# Substitutions in a nanobody against a nuclear transport factor 2 family protein

The target was a nuclear transport factor 2 family protein from the FCB group.

Target sequence: MPRFFLPSLILLMSVYVLPADAQTTAPSSAAQSTAETPDDAAGVEAAVEDYLLGLYDAAPERIERSVSRDLVKYGFWRSSPDADYRSSPMNYEQLYALAERWNMDNRQGIDEYSLREIVVYDVLDKTAVAKLTADWGIDYFQLEKIEGKWMIRHVIWQSAPLD

Starting nanobody, numbered sequentially like the target: EVQLVESGGGLVQPGGSLRLSCAASGRTLFVKAMGWYRQAPGKGRELVAGISRGGKILGYADSVKGRFTISRDNAKNTLYLQMNSLRPEDTAVYYCAFGILLYGGLDTVRYLYWGQGTLVTVSS

Structure prediction before any mutation:
């Protein structure tokens, strides 16, 4: 089995799914303390979308404007249900380079059916957490708000779960 | 887990037609491409036709081009192979396969899920 075919550097999708209960958990006590403005949730979603489309559209300028230079990204991927997971870190420069080449000439076959699901779990005044489901797998994000702009600081991801 | 069940194989005269179906169940969210493979007696398994999740034809084997048509019904989660102008050399066990992106593009999709196959016999 050519396991080296699967040192995957893998990425994201932009169709969001809201959990039905996301805004109803303790509406009298917690809802106002977890989001500072309505635009914060939209800003978090926009950063994750830029990450996704930076790779889907081979548009690394989207990585430049949405991802911290101090990025820590770490993932788990495997080539088959029988293979052990492999993992490797990725820094900002490697992610930028990946965005340039991952879907160059649409070699990944991205179209309107590709996965683009963004879920924003929590947004505070300085920090946020979100999830992306994309054609490559699932990415979990920690974001920080820097000078009014939401930026991705930490990513843990995995390739699609295989049975 | 993903399960694939082929149907529609059988015995047919040369020049005849068959339509194969592949019903998929389970977690198919990450499936990117689907295909039909065949294995003739004494030969390796070969790709016959491929189609993307969105319905883009990925290709046909030269030996079947113009005679076979791959298609998909997304609502039924079912893959089809229409086989026309069948020849004795089309005799094989036909397998459907579902693949995901593991690394790289559609040309590097890995077919990880397989059915048990359906036999097509074209006898003169």
């Amino acid at each position: 089995m050519p396991r080296f075919f699967l040192p995957s550097l893998i990425l994201l999708m932009s169709v969001y799914v809201l959990p039905a209960d996301a805004q109803t958990t303790a509406p009298s006590s917690a809802a106002q303390s977890t989001a500072e403005t309505p635009d914060d949730a939209a800003g978090v979603e926009a950063a994750v979308e830029d990450y996704l489309l930076g790779l889907y559209d081979a548009a690394p300028e989207r990585i430049e404007r949405s991802v911290s230079r101090d990025l820590v990204k770490y993932g788990f991927w495997r080539s088959s249900p029988d293979a052990d997971y492999r993992s490797s870190p990725m820094n900002y420069e490697q992610l930028y380079a990946l965005a340039e080449r991952w879907n160059m000439d649409n070699r990944q076959g991205i179209d309107e059916y590709s996965l683009r699901e963004i879920v924003v779990y929590d947004v505070l005044d300085k920090t946020a957490v979100a999830k992306l489901t994309a054609d490559w797998g699932i990415d979990y994000f920690q974001l920080e708000k820097i000078e009014g702009k939401w930026m991705i600081r930490h990513v843990i991801w995995q390739s699609a779960p295989l049975d | 887990e993903v399960q694939l069940v082929e149907s529609g194989g059988g015995l047919v005269q040369p020049g005849g037609s068959l339509r194969l179906s592949c019903a998929a169940s389970g977690r198919t969210l990450f499936v990117k491409a689907m295909g039909w493979y065949r294995q003739a007696p004494g030969k390796g398994r070969e790709l016959v036709a491929g189609i993307s999740r969105g319905g883009k034809i990925l290709g046909y084997a030269d030996s079947v081009k113009g005679r076979f048509t791959i298609s998909r019904d997304n609502a039924k989660n079912t893959l089809y192979l229409q086989m026309n102008s069948l020849r004795p050399e089309d005799t094989a066990v036909y397998y459907c396969a579902f693949g995901i992106l593991l690394y790289g593009g559609l040309d590097t999709v890995r077919y990880l899920y397989w059915g048990q196959g359906t036999l097509v016999t074209v006898s003169s």

Every structure and outcome here reflects a computer's prediction of the interface, and none was measured in a lab.

Candidate 1 had a single substitution, L to M at position 29, in the binder's CDR1, where the leucine rested against target L115. The prediction was essentially unchanged, so the starting design remained the baseline. Methionine kept the same contact, as one might expect of a similarly sized nonpolar side chain. Elsewhere, binder R53 gained interactions with target D111, Y113 and S114, while binder F30 lost target G137 and I138. Those changes may have offset each other.

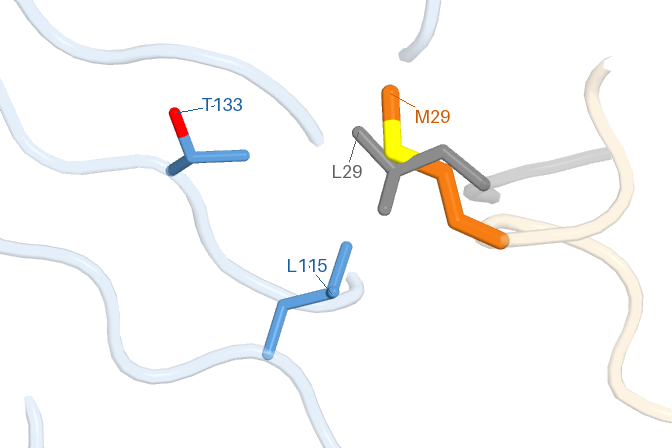
L to M at binder position 29 beside target L115 and T133, with the old side chain in gray, the new one in orange and target residues in blue. Each close-up shows one of several predicted models, with close polar atoms joined by dashes; some don't hold up in repeat predictions, and the text doesn't count them.

Candidate 2 combined R to T at position 27 in CDR1 with three CDR3 substitutions: Y to G at 103, G to S at 105 and Y to F at 113. The arginine had lain against target P161, and Y103 had no consistent partner. Binder G105 grazed target R107 and Q108, and binder Y113 grazed target P161 and L162. The set was predicted to destabilize the complex severely and was dropped. No reliable binding arrangement emerged. Moving a glycine within CDR3 may have changed the loop's preferred shape, but no single substitution could be blamed.

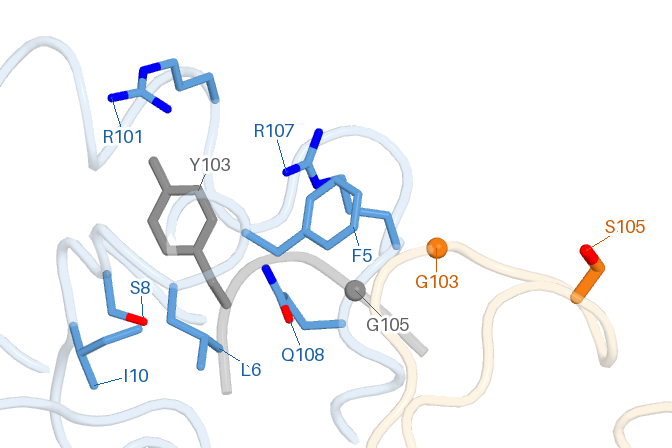
Y to G at position 103 and G to S at 105, overlaid on the baseline pose near target R101, R107 and Q108.

Candidate 3 carried F to N at position 30, G to A at 105 and R to G at 110. Binder F30 had been nestled among target L115, T133, G137, I138, A160 and P161. G105 only brushed target R107 and Q108, and R110 made no lasting contact. This was expected to be a weaker binder, and the baseline stood. Its placement on the target was uncertain. The natural suspect was position 30, since a small polar amide is a poor substitute for an aromatic ring on a largely nonpolar patch.

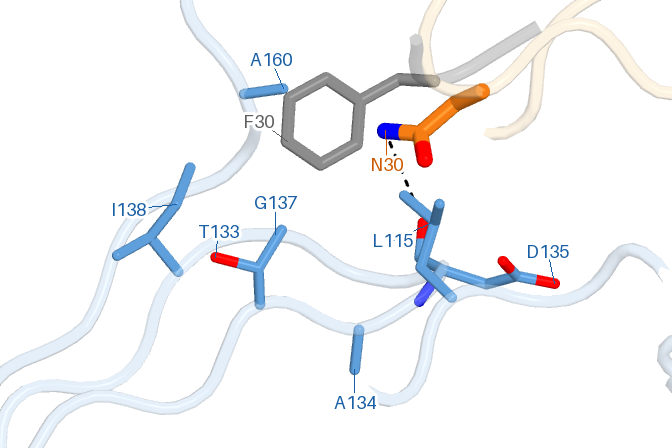
F to N at position 30, with target L115, T133, G137, I138 and A160.

Candidate 4 introduced R to Q at position 27, Y to H at 103 and L to F at 112. Binder R27 had touched target P161, Y103 had lacked a steady partner, and L112 had sat against target S80 and L162. The result was a predicted gain, and this became the baseline. The nanobody shifted, bringing H103 against target W77 and W157, while Q27 merely skimmed the target's C-terminus and F112 held no stable contact. Binder E1 gained a backbone hydrogen bond with target L162, binder T108 bonded to target Q108, and binder L102 reached target S80, although binder L101 loosened from target Q108. Histidine's flat ring suits tryptophan neighbors, but this comparison alone could not assign the credit.

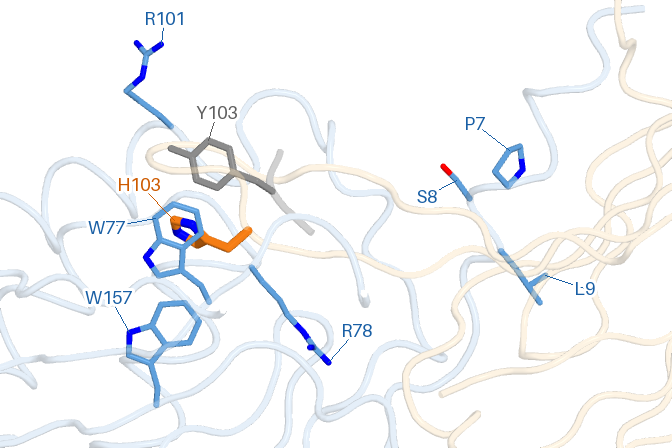
Y to H at position 103, with target W77, R78 and W157.

Candidate 5 made three CDR3 substitutions: L to I at position 101, G to H at 105 and Y to T at 111. In the new baseline, L101 lightly touched target W102, Q108 and D135, G105 grazed target W77, and Y111 lay against target S80 and P81. A large predicted loss ruled the candidate out, and no dependable pose was found. Threonine probably could not replace the tyrosine's broad face against proline, and the added bulk at 105 may also have strained the loop.

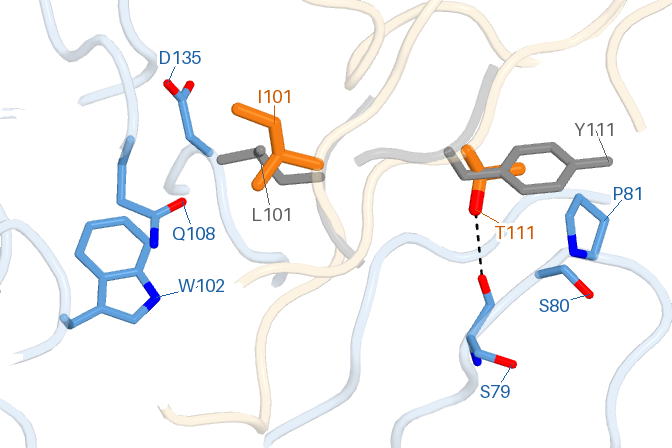
Y to T at position 111 and L to I at 101, with target S80, P81, W102 and Q108.

Candidate 6 took L to I at position 29, F to M at 30 and G to A at 105. Binder L29 had touched target L115, F30 had filled its patch around target I138 and A160, and G105 had brushed target W77. These substitutions were expected to hurt badly, so the baseline was kept. The complex could not be placed with confidence. All three replacements were nonpolar, suggesting that shape mattered as well as hydrophobicity, whether at the CDR1 patch or at the CDR3 glycine.

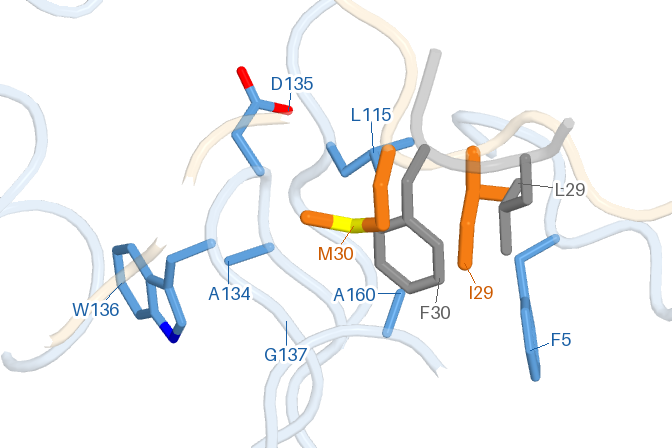
F to M at position 30 and L to I at 29, with target L115, G137 and A160.

Candidate 7 was a lone reversion, H to Y at position 103, where the histidine sat against target W77 and W157. It was predicted to destabilize the complex, and histidine stayed. Tyrosine reached the same tryptophans, but the pose moved. Binder F112 picked up target S80 and P81, while the contacts that binder E1, L102 and T108 had gained in candidate 4 disappeared. In this background, the smaller ring apparently let the rest of the nanobody sit better.

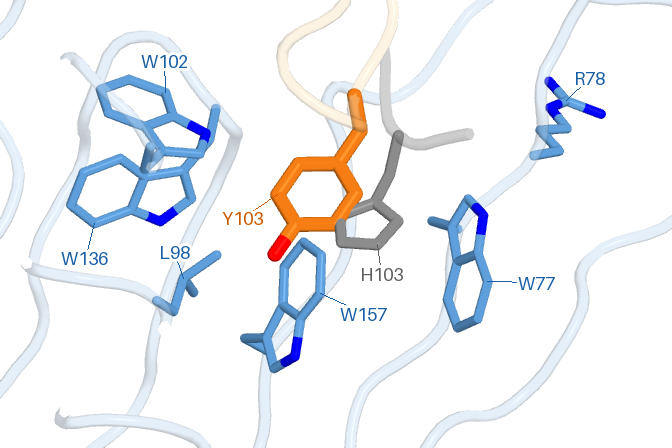
H to Y at position 103, with target W77 and W157.

Candidate 8 changed I to F at position 57, a CDR2 residue with no regular target contact. It was expected to be a stronger binder and took over as the baseline. The phenylalanine had no regular contact either, so its effect was presumably indirect. In a shifted pose, binder K56 formed a salt bridge with target E112, binder Y113 hydrogen-bonded to the backbone of target L162, and binder E1 traded its backbone bond for contact with target D163. Binder F30 lost target P161, and binder K32 lost its bond to target G109. The contacts did not reveal why the larger ring caused this rearrangement.

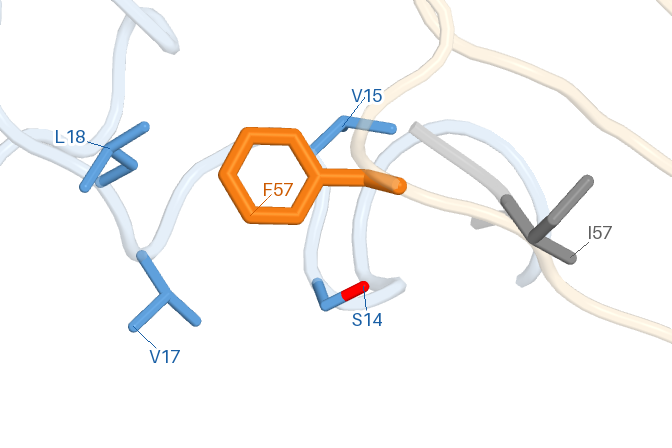
I to F at position 57, with the earlier binder overlaid on the new pose near target S14, V15, V17 and L18.

Candidate 9 brought together F to E at position 30, S to G at 52, F to L at 57 and T to E at 108. Binder F30 had occupied its usual patch, and binder T108 had hydrogen-bonded to target Q108. Neither S52 nor F57 consistently touched the target. The predicted loss was severe, no credible pose remained, and the substitutions were discarded. A carboxylate on the nonpolar patch, near the acidic target D135, was a plausible cause, though the candidate also gave up the helpful F57.

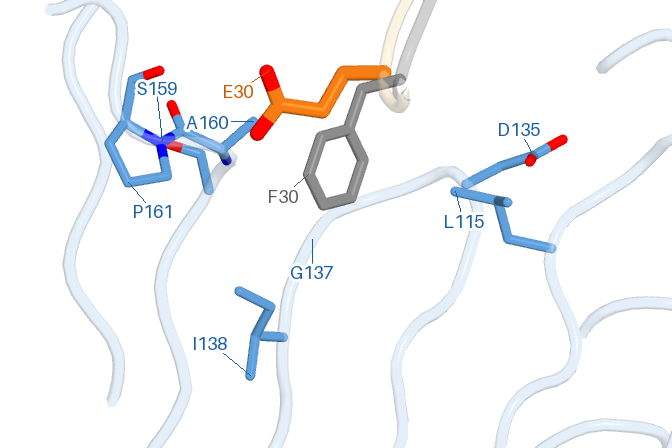
F to E at position 30, overlaid on the baseline pose with target L115, D135, I138 and A160.

Candidate 10 contained L to F at position 29, R to K at 53, L to V at 58 and Y to R at 111. Binder L29 had contacted target L115, R53 had formed a salt bridge with target D135, L58 had no fixed partner, and Y111 had covered target S80, P81 and L162. This was expected to be a much weaker binder and was set aside. With no trustworthy pose, the cause remained open. Lysine preserved the charge at 53, whereas arginine at 111 put a charge where a ring had met proline and leucine, making it the likelier problem of the two.

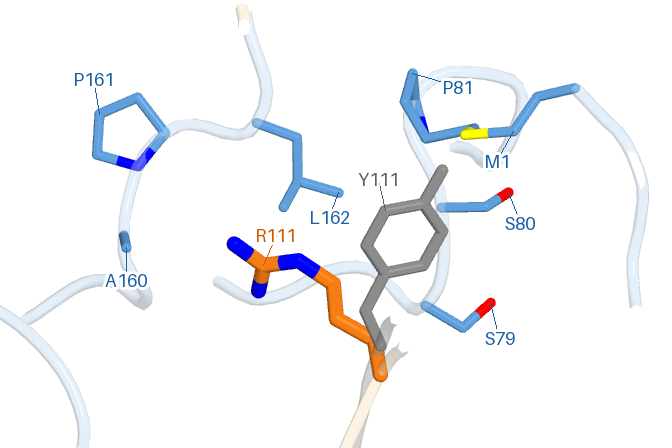
Y to R at position 111, overlaid on the baseline pose with target S80, P81 and L162.

Candidate 11 altered CDR3 with L to P at position 101, H to Y at 103, R to E at 110 and F to D at 112. Binder L101 had leaned on target W102 and W136, and H103 on target W77 and W157. R110 just reached target R107, and F112 had no persistent contact. The combination was predicted to destabilize the complex greatly, leaving the baseline in place. No convincing arrangement was obtained. A backbone-restricting proline and two new acids could have reshaped the loop, but their effects could not be separated.

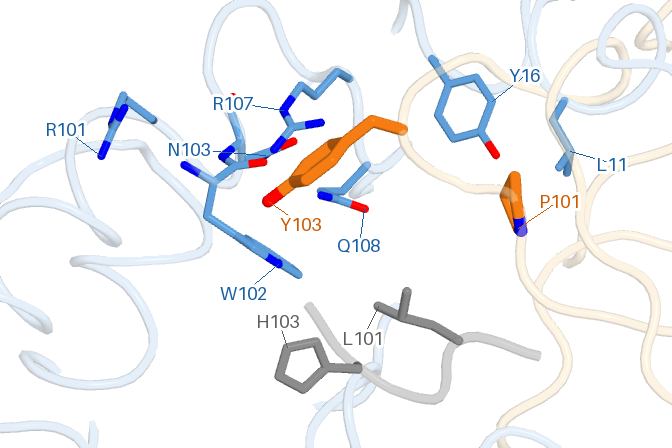
H to Y at position 103 and L to P at 101, overlaid on the baseline pose with target R101, W102, R107 and Q108.

Candidate 12 had A to P at position 33 in CDR1, plus G to D at 54, K to R at 56 and L to V at 58 in CDR2. Binder G54 had skimmed target Y113, and K56 had paired with target E112, while A33 and L58 had no steady partners. The set was expected to hurt considerably and was not kept. Again the pose was unresolved. Proline may have disturbed the nanobody's backbone, or the new aspartate may have been repelled by target D111 and E112.

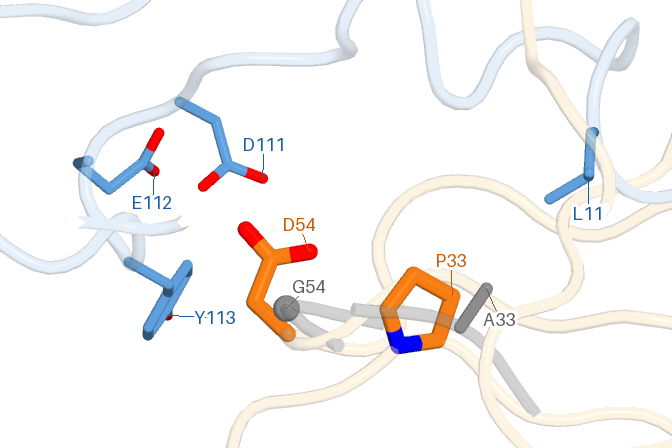
A to P at position 33 and G to D at 54, overlaid on the baseline pose with target D111, E112 and Y113.

Candidate 13 used L to P at position 101, H to Y at 103, G to A at 104 and R to E at 110. As before, binder L101 had contacted target W102 and W136, H103 had met target W77 and W157, and R110 had grazed target R107. The backbone of G104 had hydrogen-bonded to target W102. Together they were predicted to stabilize the complex, giving a new baseline. The pose shifted, and Y103 settled among target W102, Q108, D135 and W136, roughly where L101 had been, while P101 only brushed target D135. Binder A104 took over target W77, E110 met target I10, L106 reached target W102, and F30 regained target P161. Binder K56 lost its salt bridge, and binder V109 left target S79. Candidate 11 had shared three of these substitutions, so adding A104, retaining F112, or both apparently made the difference.

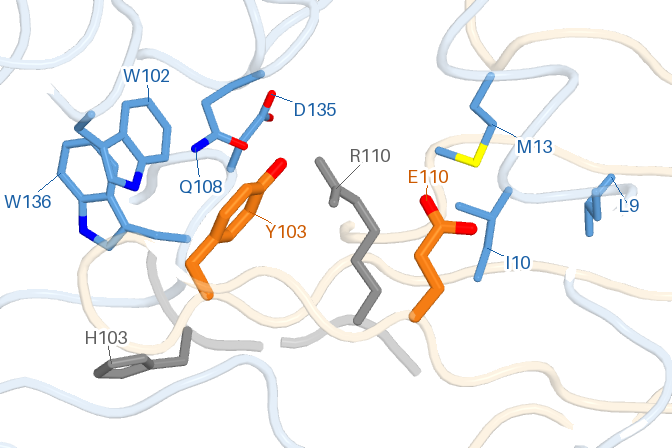
H to Y at position 103 and R to E at 110, with target I10, W102, Q108, D135 and W136.

Candidate 14 made only Y to H at position 103, where the tyrosine lay among target W102, Q108, D135 and W136. A large predicted loss followed, with no secure pose, and tyrosine was retained. This reversed the preference seen in candidate 7. Histidine had suited the site by target W77 and W157, but the remodelled loop presented position 103 to different neighbors, which probably needed the larger ring.

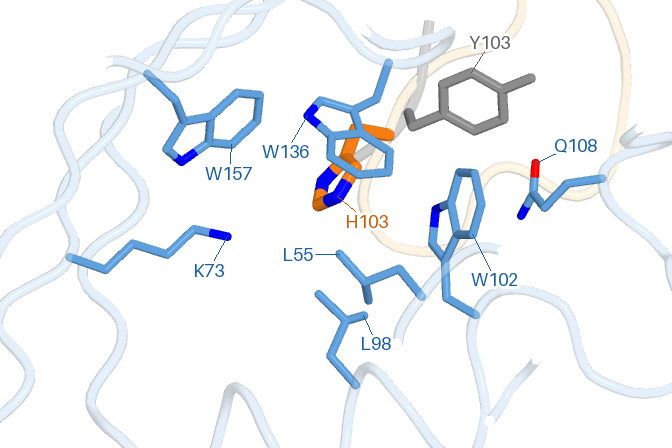
Y to H at position 103, with target W102, Q108 and W136.

Candidate 15 comprised G to I at position 54, L to R at 102 and Y to F at 111. Binder G54 had lightly touched target Y113, L102 had rested on target S79 and L162, and Y111 on target S80, P81 and L162. It was expected to be a far weaker binder, and the baseline held. No pose could be trusted. Arginine may have spoiled the nonpolar contact with target L162, although losing the glycine's flexibility or the tyrosine's hydroxyl could also have contributed.

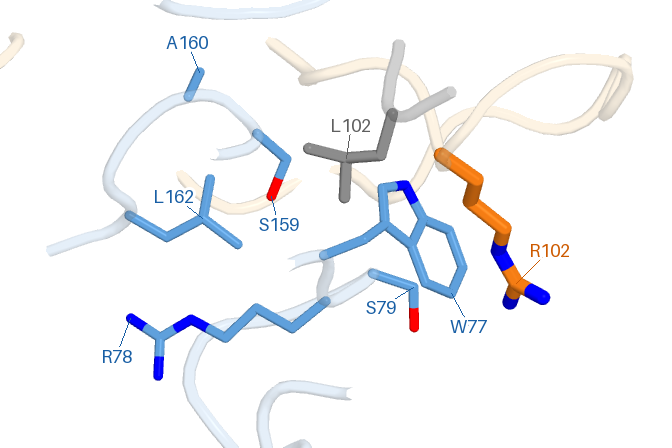
L to R at position 102, with target W77, S79 and L162.

The best design overall was candidate 13, which had a confidently modelled interface and was expected to be a much stronger binder than the start. It carried R to Q at position 27, I to F at 57, L to P at 101, G to A at 104, R to E at 110 and L to F at 112, with position 103 back at its original tyrosine.

Its sequence: EVQLVESGGGLVQPGGSLRLSCAASGQTLFVKAMGWYRQAPGKGRELVAGISRGGKFLGYADSVKGRFTISRDNAKNTLYLQMNSLRPEDTAVYYCAFGIPLYAGLDTVEYFYWGQGTLVTVSS

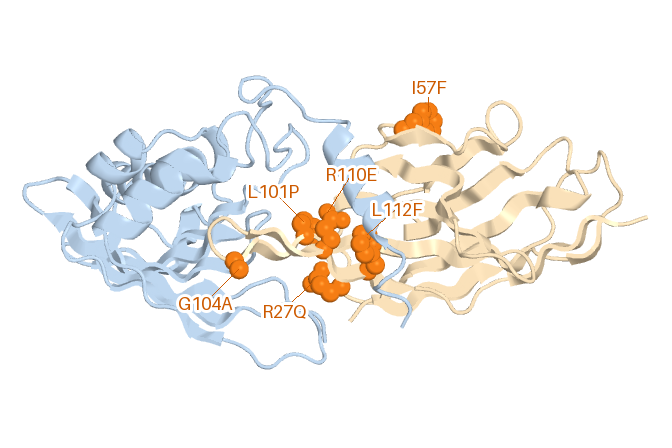
The whole final complex, with the target in pale blue, the binder in pale orange and side chains that differ from the start as orange spheres.

For this target, the predictions favored aromatic and nonpolar side chains at several sites. Binder F30 covered the patch around target L115, I138 and A160, beside binder L29, where methionine was tolerated. Binder Y103 sat by target W102 and W136, supported by a small A104 against target W77 and by L106 against the target's L98, R101 and W102. Binder L102 and Y111 met target S79 to P81 and L162, while binder F112 ended up against target L6 and L9. Polar contacts completed the interface: positive K32 and R53 paired with target D135, and binder T108 hydrogen-bonded to target Q108.

The predictions also favored phenylalanine at binder position 57, despite its lack of steady contact. They disfavored every candidate that replaced binder F30, G54, G105 or Y111, though each of those carried other substitutions too. The clearest thing to avoid was histidine at position 103 in the remodelled loop, even though an earlier loop had preferred it.